Antibody Fv substitutions against a Pasteurella TonB C-terminal domain-containing protein

This site posed a problem of mixed chemistry. On a largely helical surface, aromatic and aliphatic side chains sat close to carboxylates and basic groups, so a binder had to cover the nonpolar parts without stranding the charges. The target was a TonB C-terminal domain-containing protein from Pasteurella, possibly just one domain of it. All structures and outcomes here were predicted by computer, and none was tested at the bench.

Target sequence: MKPLKLLFCLLLTSCTIKETAYSPIKDNHSPPIYSGCEQYGKEQLKRCFQTKISQHIYKYSDTLKSYASDKEEPIKITVFFNIEKTGIVKITSVKPEIMKQDIVDILKRLPPIKPAMNNNKPVTAEFRLPIRIQFSK

Starting Fv: VH: EVQLVESGGGLVQPDGSLRLSCAVSGYTKKDGNALNWIRQAPGKGLEWVASVGYGGSIHYNPSVKGRITISRDDSKNTFYLQMNSLRAEDTAVYYCARENLKIRPRPFDVWGQGTLVTVSS VL: DIQLTQSPSSLSASVGDRVTITCRASQSITFGGVSFLNWYQQKPGKAPKLLIYAADKLQSGVPSRFSGSGSGTDFTLTISSLQPEDFATYYCQQSYYTPRTFGQGTKVEIK

A model of the two together, with the target as the first chain:
Amino acid sequence: MKPLKLLFCLLLTSCTIKETAYSPIKDNHSPPIYSGCEQYGKEQLKRCFQTKISQHIYKYSDTLKSYASDKEEPIKITVFFNIEKTGIVKITSVKPEIMKQDIVDILKRLPPIKPAMNNNKPVTAEFRLPIRIQFSK
Amino acid sequence: EVQLVESGGGLVQPDGSLRLSCAVSGYTKKDGNALNWIRQAPGKGLEWVASVGYGGSIHYNPSVKGRITISRDDSKNTFYLQMNSLRAEDTAVYYCARENLKIRPRPFDVWGQGTLVTVSS
Amino acid sequence: DIQLTQSPSSLSASVGDRVTITCRASQSITFGGVSFLNWYQQKPGKAPKLLIYAADKLQSGVPSRFSGSGSGTDFTLTISSLQPEDFATYYCQQSYYTPRTFGQGTKVEIK
């Protein structure tokens, strides 16, 4: 089995593909835009979005202290959610389930989010966000 | 000392409306508390009705969904329970209670004395 | 929804008696080593009062004759030496899921 080598070909340019099949990446897709991230390019927008969501959850995480172990182990949460094409945040699941209502309550406090875009049209974006929270004392 | 005082109960006809109030006094950080309404029909047990959670999220018991609305006035530190389309089975003493979100396991650690709602046919 | 079943529904006892009330949950209400089970006392015409939280922790100001135990699905409230002011109805309550639910109550009456 030979390794695949990818050759970049733009859809609007003529090129010859020889050894490696390489699909052009659809480059008009943008991630959701959190308030305060507007100036960043595509990769930085994604990072900015993930950072802002995590910071929001940490900011309002005081109610999660009731799940913390006395052994000072971190609380590990995985949040599955969509940013709908309307910009509405919709929680699809939370692991562990006991914390779902707390996470729903926290995410309802989000400021407006601009939806993900594909070819200048809003689309639903799906997210898996692992979160680790360490409470001291 | 945190205190809760319910008011607004009384006699109401079926399909009528009534608004209950829960006045909160004493030092309370909203971020670590949730307000709950619990009711008790005459001679019966306790039933959770609704809550205003952390950040203002609202949750209802399915048995009352669509007929009951919870709200608050932060300037008066008061919570409201608007009850519509009342039925005989809504006859009960209505309590407000603080859910302490910073204590495992989030007990109802402060209660008001209750207000009676009677729905007469 | 999580159902809580108390046993017995009522009992008669004398001052000085040891009283035991059980609460069984329809599914486990223990997470991370913490049981999301609370006990309340209610006297006629009065609001409920928190006695025990997290199955076994005594609320401030509650006499030490009250104790709780259990985990998972099975929980017990014990009054080691019943006093005249302890004749009341006792409720267990789960705070694991929404909706919050209560047991049907246990009425402790004077014999």
């Amino acid at each position: 089995m030979k390794p695949l080598k990818l050759l970049f070909c733009l859809l609007l340019t003529s090129c010859t593909i020889k050894e490696t099949a390489y699909s052009p990446i659809k480059d008009n897709h943008s991630p959701p835009i959190y308030s305060g991230c507007e100036q960043y390019g595509k990769e930085q927008l994604k990072r900015c979005f993930q950072t802002k969501i995590s910071q929001h959850i940490y900011k309002y995480s005081d109610t999660l202290k009731s799940y913390a172990s006395d052994k000072e182990e971190p609380i590990k949460i995985t949040v599955f959610f969509n940013i709908e094409k309307t910009g509405i945040v919709k929680i699809t699941s939370v692991k562990p389930e006991i914390m779902k209502q707390d996470i729903v309550d926290i995410l309802k406090r989000l400021p407006p989010i601009k939806p993900a875009m594909n070819n200048n049209k809003p689309v639903t974006a799906e997210f898996r966000l692992p979160i680790r929270i360490q409470f001291s004392k | 000392e945190v205190q809760l005082v319910e008011s607004g109960g009384g006699l109401v006809q079926p399909d009528g409306s009534l608004r209950l109030s829960c006045a909160v006094s004493g030092y309370t950080k909203k971020d670590g508390n949730a307000l709950n309404w619990i009711r008790q029909a005459p001679g019966k047990g306790l039933e959770w009705v609704a809550s205003v959670g952390y950040g203002g999220s609202i949750h209802y018991n399915p048995s009352v969904k669509g007929r009951i609305t919870i709200s608050r006035d932060d300037s008066k530190n008061t919570f409201y329970l608007q009850m519509n389309s009342l039925r005989a089975e809504d006859t009960a003493v209505y309590y407000c209670a603080r859910e302490n979100l910073k204590i495992r396991p989030r007990p109802f650690d402060v209660w008001g004395q209750g207000t009676l709602v009677t729905v007469s046919s | 929804d999580i159902q809580l079943t108390q046993s017995p529904s009522s009992l008669s006892a004398s001052v000085g008696d040891r009283v035991t009330i059980t609460c069984r949950a329809s599914q486990s209400i223990t997470f991370g080593g913490v049981s999301f089970l609370n006990w309340y006392q209610q006297k006629p015409g009065k609001a409920p009062k928190l006695l025990i939280y997290a199955a076994d922790k005594l609320q401030s100001g509650v006499p030490s004759r009250f104790s709780g135990s259990g985990s998972g699905t099975d929980f017990t409230l014990t009054i080691s030496s019943l006093q005249p002011e302890d004749f009341a109805t006792y409720y267990c309550q789960q705070s694991y899921y929404t909706p919050r639910t209560f047991g049907q109550g246990t009425k402790v009456e004077i014999k």

H: and L: mark the binder's heavy and light chains, and residues without a prefix belong to the target. Numbering is sequential along each chain. Each step was built on and compared with the parent, meaning the best design up to that point.

Initially, CDR-H3 lay along the target from Asp62 to Asp70, with H:Arg104 salt-bridged to Asp70 and H:Arg106 reaching across to Asp102. CDR-H2 met Gln101, Asp105 and Arg109, while light-chain aromatics gathered around Tyr67 and Ile98.

Step 1. The pair H:p.Tyr54Trp and L:p.Tyr96Asp underperformed in silico. In the parent, H:Tyr54 of CDR-H2 rested against Tyr60, Thr63 and Arg109, and L:Tyr96 of CDR-L3 covered Ile98. The variant could not be placed reliably, so its contacts were unknown. Tryptophan may have been too bulky, or aspartate a poor neighbour for a hydrocarbon side chain. Both were dropped.

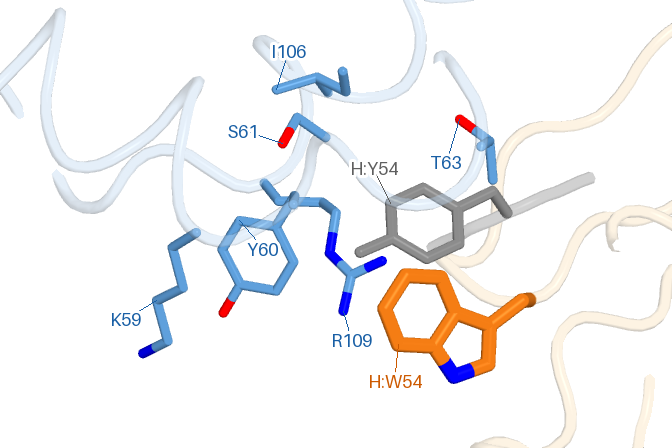
H:p.Tyr54Trp overlaid on the parent's pose near Tyr60, Thr63 and Arg109, with the old side chain gray, the new one orange and target residues blue. Here and below, any dashes link polar atoms that lie close in one sampled model; the text follows the consensus of the predictions, so the two can differ.

Step 2. With H:p.Ser57Asn and H:p.Leu101Thr, predicted affinity fell. H:Ser57 in CDR-H2 had hydrogen-bonded to Asp105, and H:Leu101 in CDR-H3 had packed against Thr63. No dependable pose emerged. Asparagine puts its hydrogen-bond donor farther out, and threonine offers less nonpolar surface than leucine, so either could have spoiled the fit. The parent stayed.

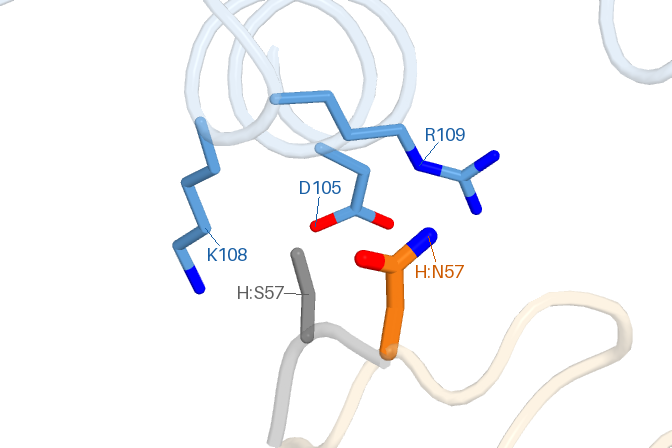
H:p.Ser57Asn beside Asp105, Lys108 and Arg109.

Step 3. Combining H:p.Gly55Pro, H:p.His59Asn and H:p.Arg104Lys was predicted to be deleterious. In CDR-H2, H:Gly55 had only grazed Arg109, whereas H:His59 hydrogen-bonded to Gln101 and Asp105. H:Arg104 had packed on Ser66 and bonded to the Ala68 backbone as well as pairing with Asp70. The new binding mode was uncertain. Lysine keeps the charge but lacks arginine's spread of donors, asparagine is shorter than histidine, and proline restricts the backbone. Blame could not be apportioned, and none was kept.

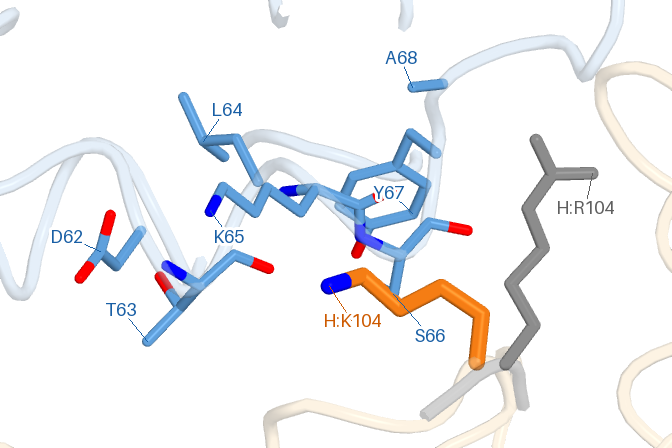
H:p.Arg104Lys superimposed on the parent's pose, alongside target residues Asp62 through Ala68.

Step 4. On its own, L:p.Phe31Ile gave what was expected to be a weaker binder. This CDR-L1 ring had spanned Tyr67, Pro96, Ile98 and Met99, and without it the Fv had no well-defined placement. Isoleucine is also hydrophobic, which suggested that the patch needed the breadth and flatness of a ring. Phenylalanine remained.

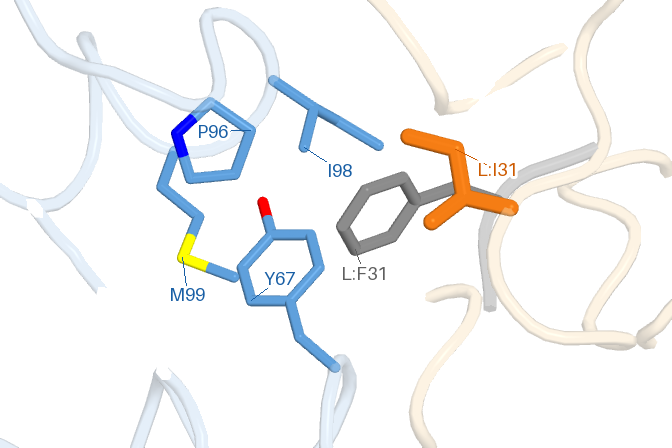
L:p.Phe31Ile laid onto the parent's pose among Tyr67, Pro96, Ile98 and Met99.

Step 5. Predicted affinity dropped with H:p.Ile103Val plus L:p.Phe36Leu. H:Ile103 in CDR-H3 had merely brushed Ser66, while L:Phe36 in CDR-L1 lay against Tyr67 and Ile98. Losing the ring seemed the likelier cause, but the substitutions were not separated and the modelled complex was too uncertain to show it. Neither went forward.

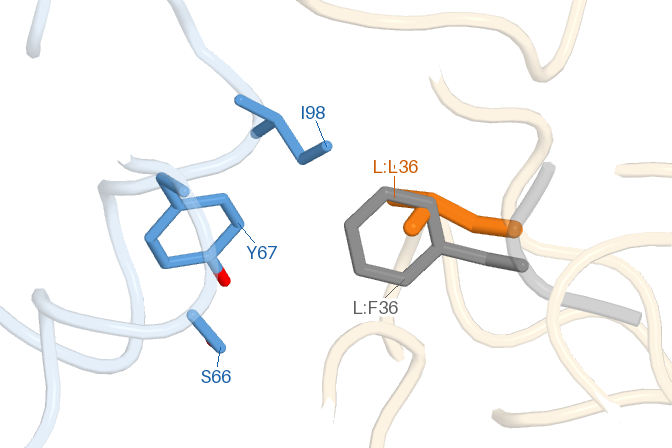
L:p.Phe36Leu near Ser66, Tyr67 and Ile98.

Step 6. A variant carrying H:p.Asn33Tyr, H:p.Ser57Thr and H:p.His59Thr underperformed the parent in silico. H:Asn33 in CDR-H1 had made no lasting target contact, but the other two residues both bonded to Asp105. Threonine adds a branch next to serine's hydroxyl and falls short of histidine's reach, so those bonds may have suffered. There was no trustworthy pose to check this against, and the set was discarded.

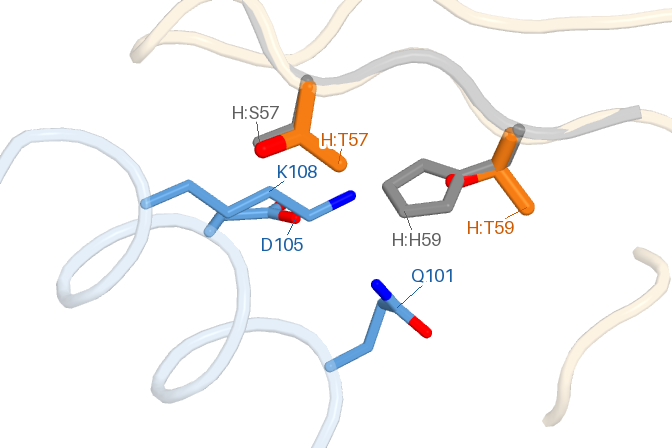
H:p.Ser57Thr and H:p.His59Thr overlaid on the parent's pose by Gln101, Asp105 and Lys108.

Step 7. Together, H:p.Ser57Gln, H:p.Ile103Leu and L:p.Tyr96Met lowered predicted affinity. They altered the short hydrogen bond donor facing Asp105, the marginal contact with Ser66 and the aromatic cover on Ile98. The variant's position on the target was unresolved. Glutamine and methionine are both flexible and might have held those contacts less well, although no single cause was isolated. The starting design remained the parent.

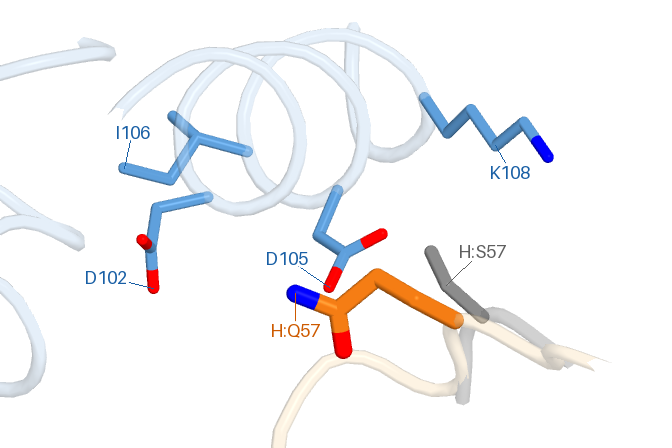
H:p.Ser57Gln placed on the parent's pose near Asp102, Asp105, Ile106 and Lys108.

Step 8. H:p.Gly32Tyr was predicted to be neutral. This CDR-H1 glycine had had no steady contact, and the tyrosine both packed against Asp62 and hydrogen-bonded to it. Meanwhile H:Lys102 lost its salt bridge to the same aspartate. It looked like an exchange of partners with no net gain, and the substitution was not adopted here.

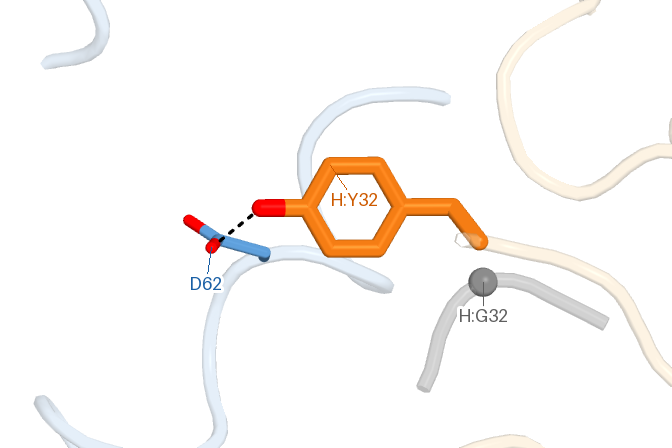
H:p.Gly32Tyr next to Asp62.

Step 9. In the light chain, L:p.Gly32Asn raised predicted affinity. Where this CDR-L1 glycine had made no persistent contact, asparagine hydrogen-bonded to the Tyr67 backbone and packed against Ser69. A small amide suits exposed backbone at the end of a helix, and it apparently outweighed the loss of H:Tyr54 packing on Thr63. This variant became the parent.

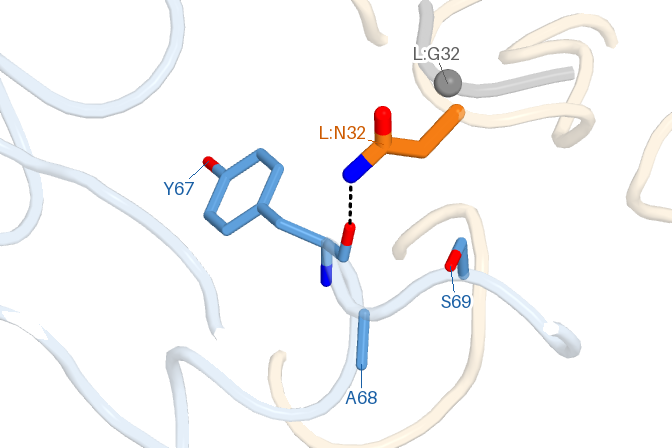
L:p.Gly32Asn with Tyr67, Ala68 and Ser69.

Step 10. H:p.Ser57Arg was expected to yield a far weaker binder. The serine had bonded to Asp105, yet putting a positive charge there left no credible pose. Nearby Lys108 may have repelled it. A more general inference was limited room, since asparagine, threonine and glutamine are also larger than serine and all appeared in losing variants, albeit with other substitutions. Serine was retained.

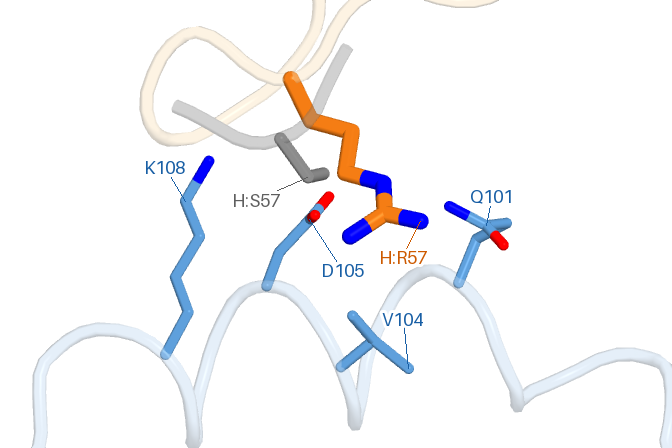
H:p.Ser57Arg near Gln101, Val104, Asp105 and Lys108.

Step 11. The combination of H:p.Gly32Tyr and H:p.Tyr54Phe outperformed the parent in silico. H:Tyr32 filled a previously noncontacting position and this time packed on Thr63. H:Tyr54 had been only skimming Tyr60 and Arg109, whereas H:Phe54 settled against Thr63, Asp105, Ile106 and Arg109, with a backbone hydrogen bond to Arg109. H:Ser57 also gained a backbone hydrogen bond to Asp105. Removing the hydroxyl may have let the ring sit deeper, but step 8 had used a different parent, so phenylalanine could not take sole credit. Both were carried forward.

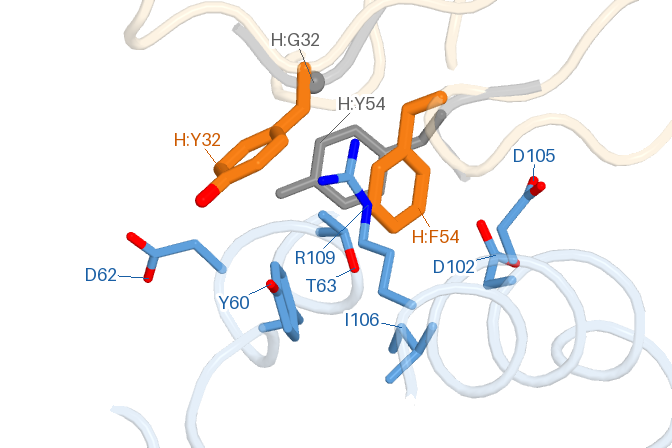
H:p.Tyr54Phe and H:p.Gly32Tyr amid Tyr60, Asp62, Thr63, Asp105, Ile106 and Arg109.

Step 12. Predicted affinity rose with H:p.Phe54Tyr, H:p.Gly55Val and H:p.Ile103Arg. The restored tyrosine gave up the phenylalanine's contacts except for a light touch on Thr63. H:Gly55 had made a backbone hydrogen bond to Asp105; H:Val55 made one to Arg109 instead and packed on Tyr60. H:Arg103, like the isoleucine, scarcely reached Ser66. Elsewhere, H:Tyr32 packed on and bonded to Asp62, H:His59 regained its bond to Asp105, and H:Ser57 lost its backbone bond. Valine may have taken over some of the ring's packing role, though these trades did not clearly explain the gain. All three entered the parent.

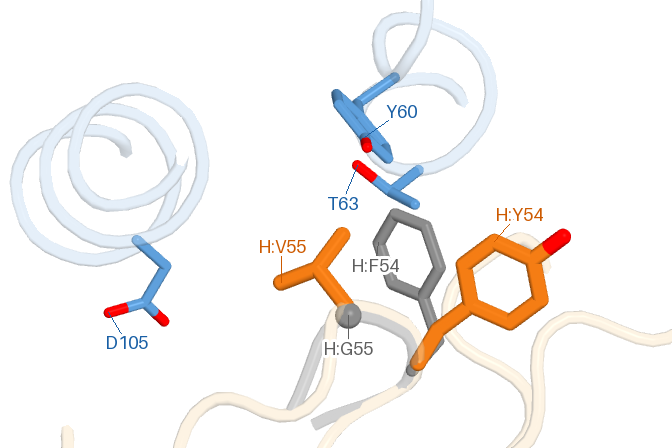
H:p.Phe54Tyr and H:p.Gly55Val near Tyr60, Thr63 and Asp105, with the parent laid onto the new pose.

Step 13. Introducing H:p.Val55Lys with H:p.Lys102Tyr was deleterious in the prediction. H:Lys55 preserved the valine's contacts with Tyr60 and Arg109. In CDR-H3, H:Lys102 had only packed on Asp62, and tyrosine added a hydrogen bond to it and packing on Lys65. H:Tyr54 gained packing on Thr63, but H:Tyr32 lost it, and H:Leu101 lost a backbone hydrogen bond to Ser66. Those losses, or placing a positive charge near Arg109 while removing one beside Asp62, may have outweighed the additions. The pair was rejected.

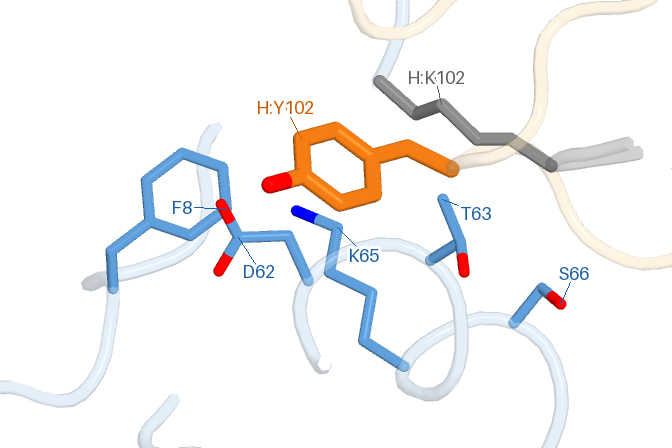
H:p.Lys102Tyr with Asp62, Thr63, Lys65 and Ser66.

Step 14. H:p.Lys29Ile and H:p.Gly53Arg were jointly predicted to be beneficial. The CDR-H1 position made no stable target contact before or after. In CDR-H2, H:Arg53 replaced a noncontacting glycine, packed on Gln101 and formed salt bridges with Asp102 and Asp105. H:Tyr54 gained packing on Thr63 and H:His59 a bond to Gln101. H:Val55 exchanged its Tyr60 and Arg109 contacts for packing on Lys108, and H:Tyr32 lost its bond to Asp62. A guanidinium serving neighbouring carboxylates was the plausible source of the gain, although it was never tried alone. Both were kept.

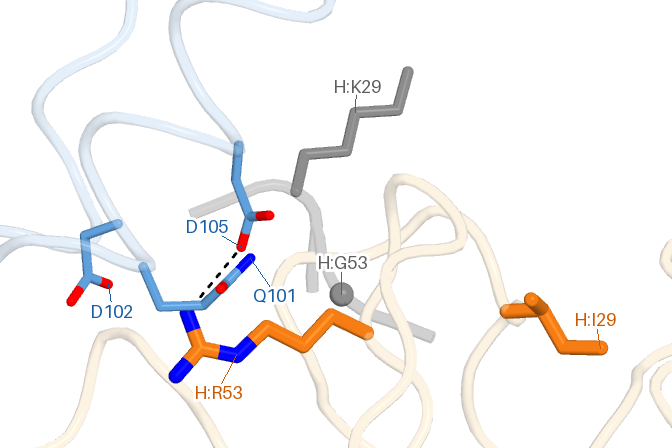
H:p.Gly53Arg and H:p.Lys29Ile, shown with Gln101, Asp102 and Asp105.

The step 14 design was the best overall, with a confidently modelled interface and far higher predicted affinity than the start. It carried H:p.Lys29Ile, H:p.Gly32Tyr, H:p.Gly53Arg, H:p.Gly55Val, H:p.Ile103Arg and L:p.Gly32Asn.

Final Fv: VH: EVQLVESGGGLVQPDGSLRLSCAVSGYTIKDYNALNWIRQAPGKGLEWVASVRYVGSIHYNPSVKGRITISRDDSKNTFYLQMNSLRAEDTAVYYCARENLKRRPRPFDVWGQGTLVTVSS VL: DIQLTQSPSSLSASVGDRVTITCRASQSITFNGVSFLNWYQQKPGKAPKLLIYAADKLQSGVPSRFSGSGSGTDFTLTISSLQPEDFATYYCQQSYYTPRTFGQGTKVEIK

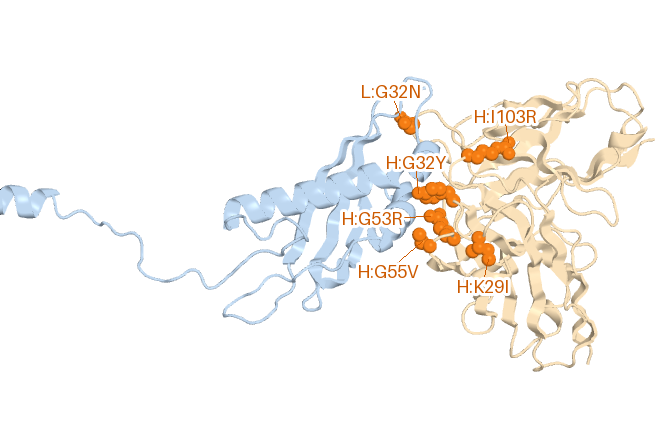
The whole final complex, with the target pale blue, the binder pale orange and side chains that differ from the start as orange spheres.

For this target, the predictions favored aromatic cover over Tyr67, Pro96, Ile98 and Met99, most clearly from L:Phe31, supported by L:Phe36, L:Tyr96 and L:Tyr97. They favored arginines aimed at carboxylates: H:Arg53 at Asp102 and Asp105, H:Arg106 at Asp102, and H:Arg104 at Asp70. Compact polar groups suited the other hydrogen bonds, with H:Ser57 at Asp105, H:His59 at Gln101 and L:Asn32 at the Tyr67 backbone. H:Tyr32, H:Tyr54 and H:Leu101 packed around Thr63, and H:Val55 against Asp105 and Lys108. Several gains came with giving glycines a side chain that reached the target, though that alone did not guarantee one. The clearest things to avoid were trading the L:Phe31 ring for isoleucine and putting arginine in place of H:Ser57. On evidence from combined substitutions only, the predictions also disfavored other enlargements of that serine and loss of the L:Phe36 or L:Tyr96 rings.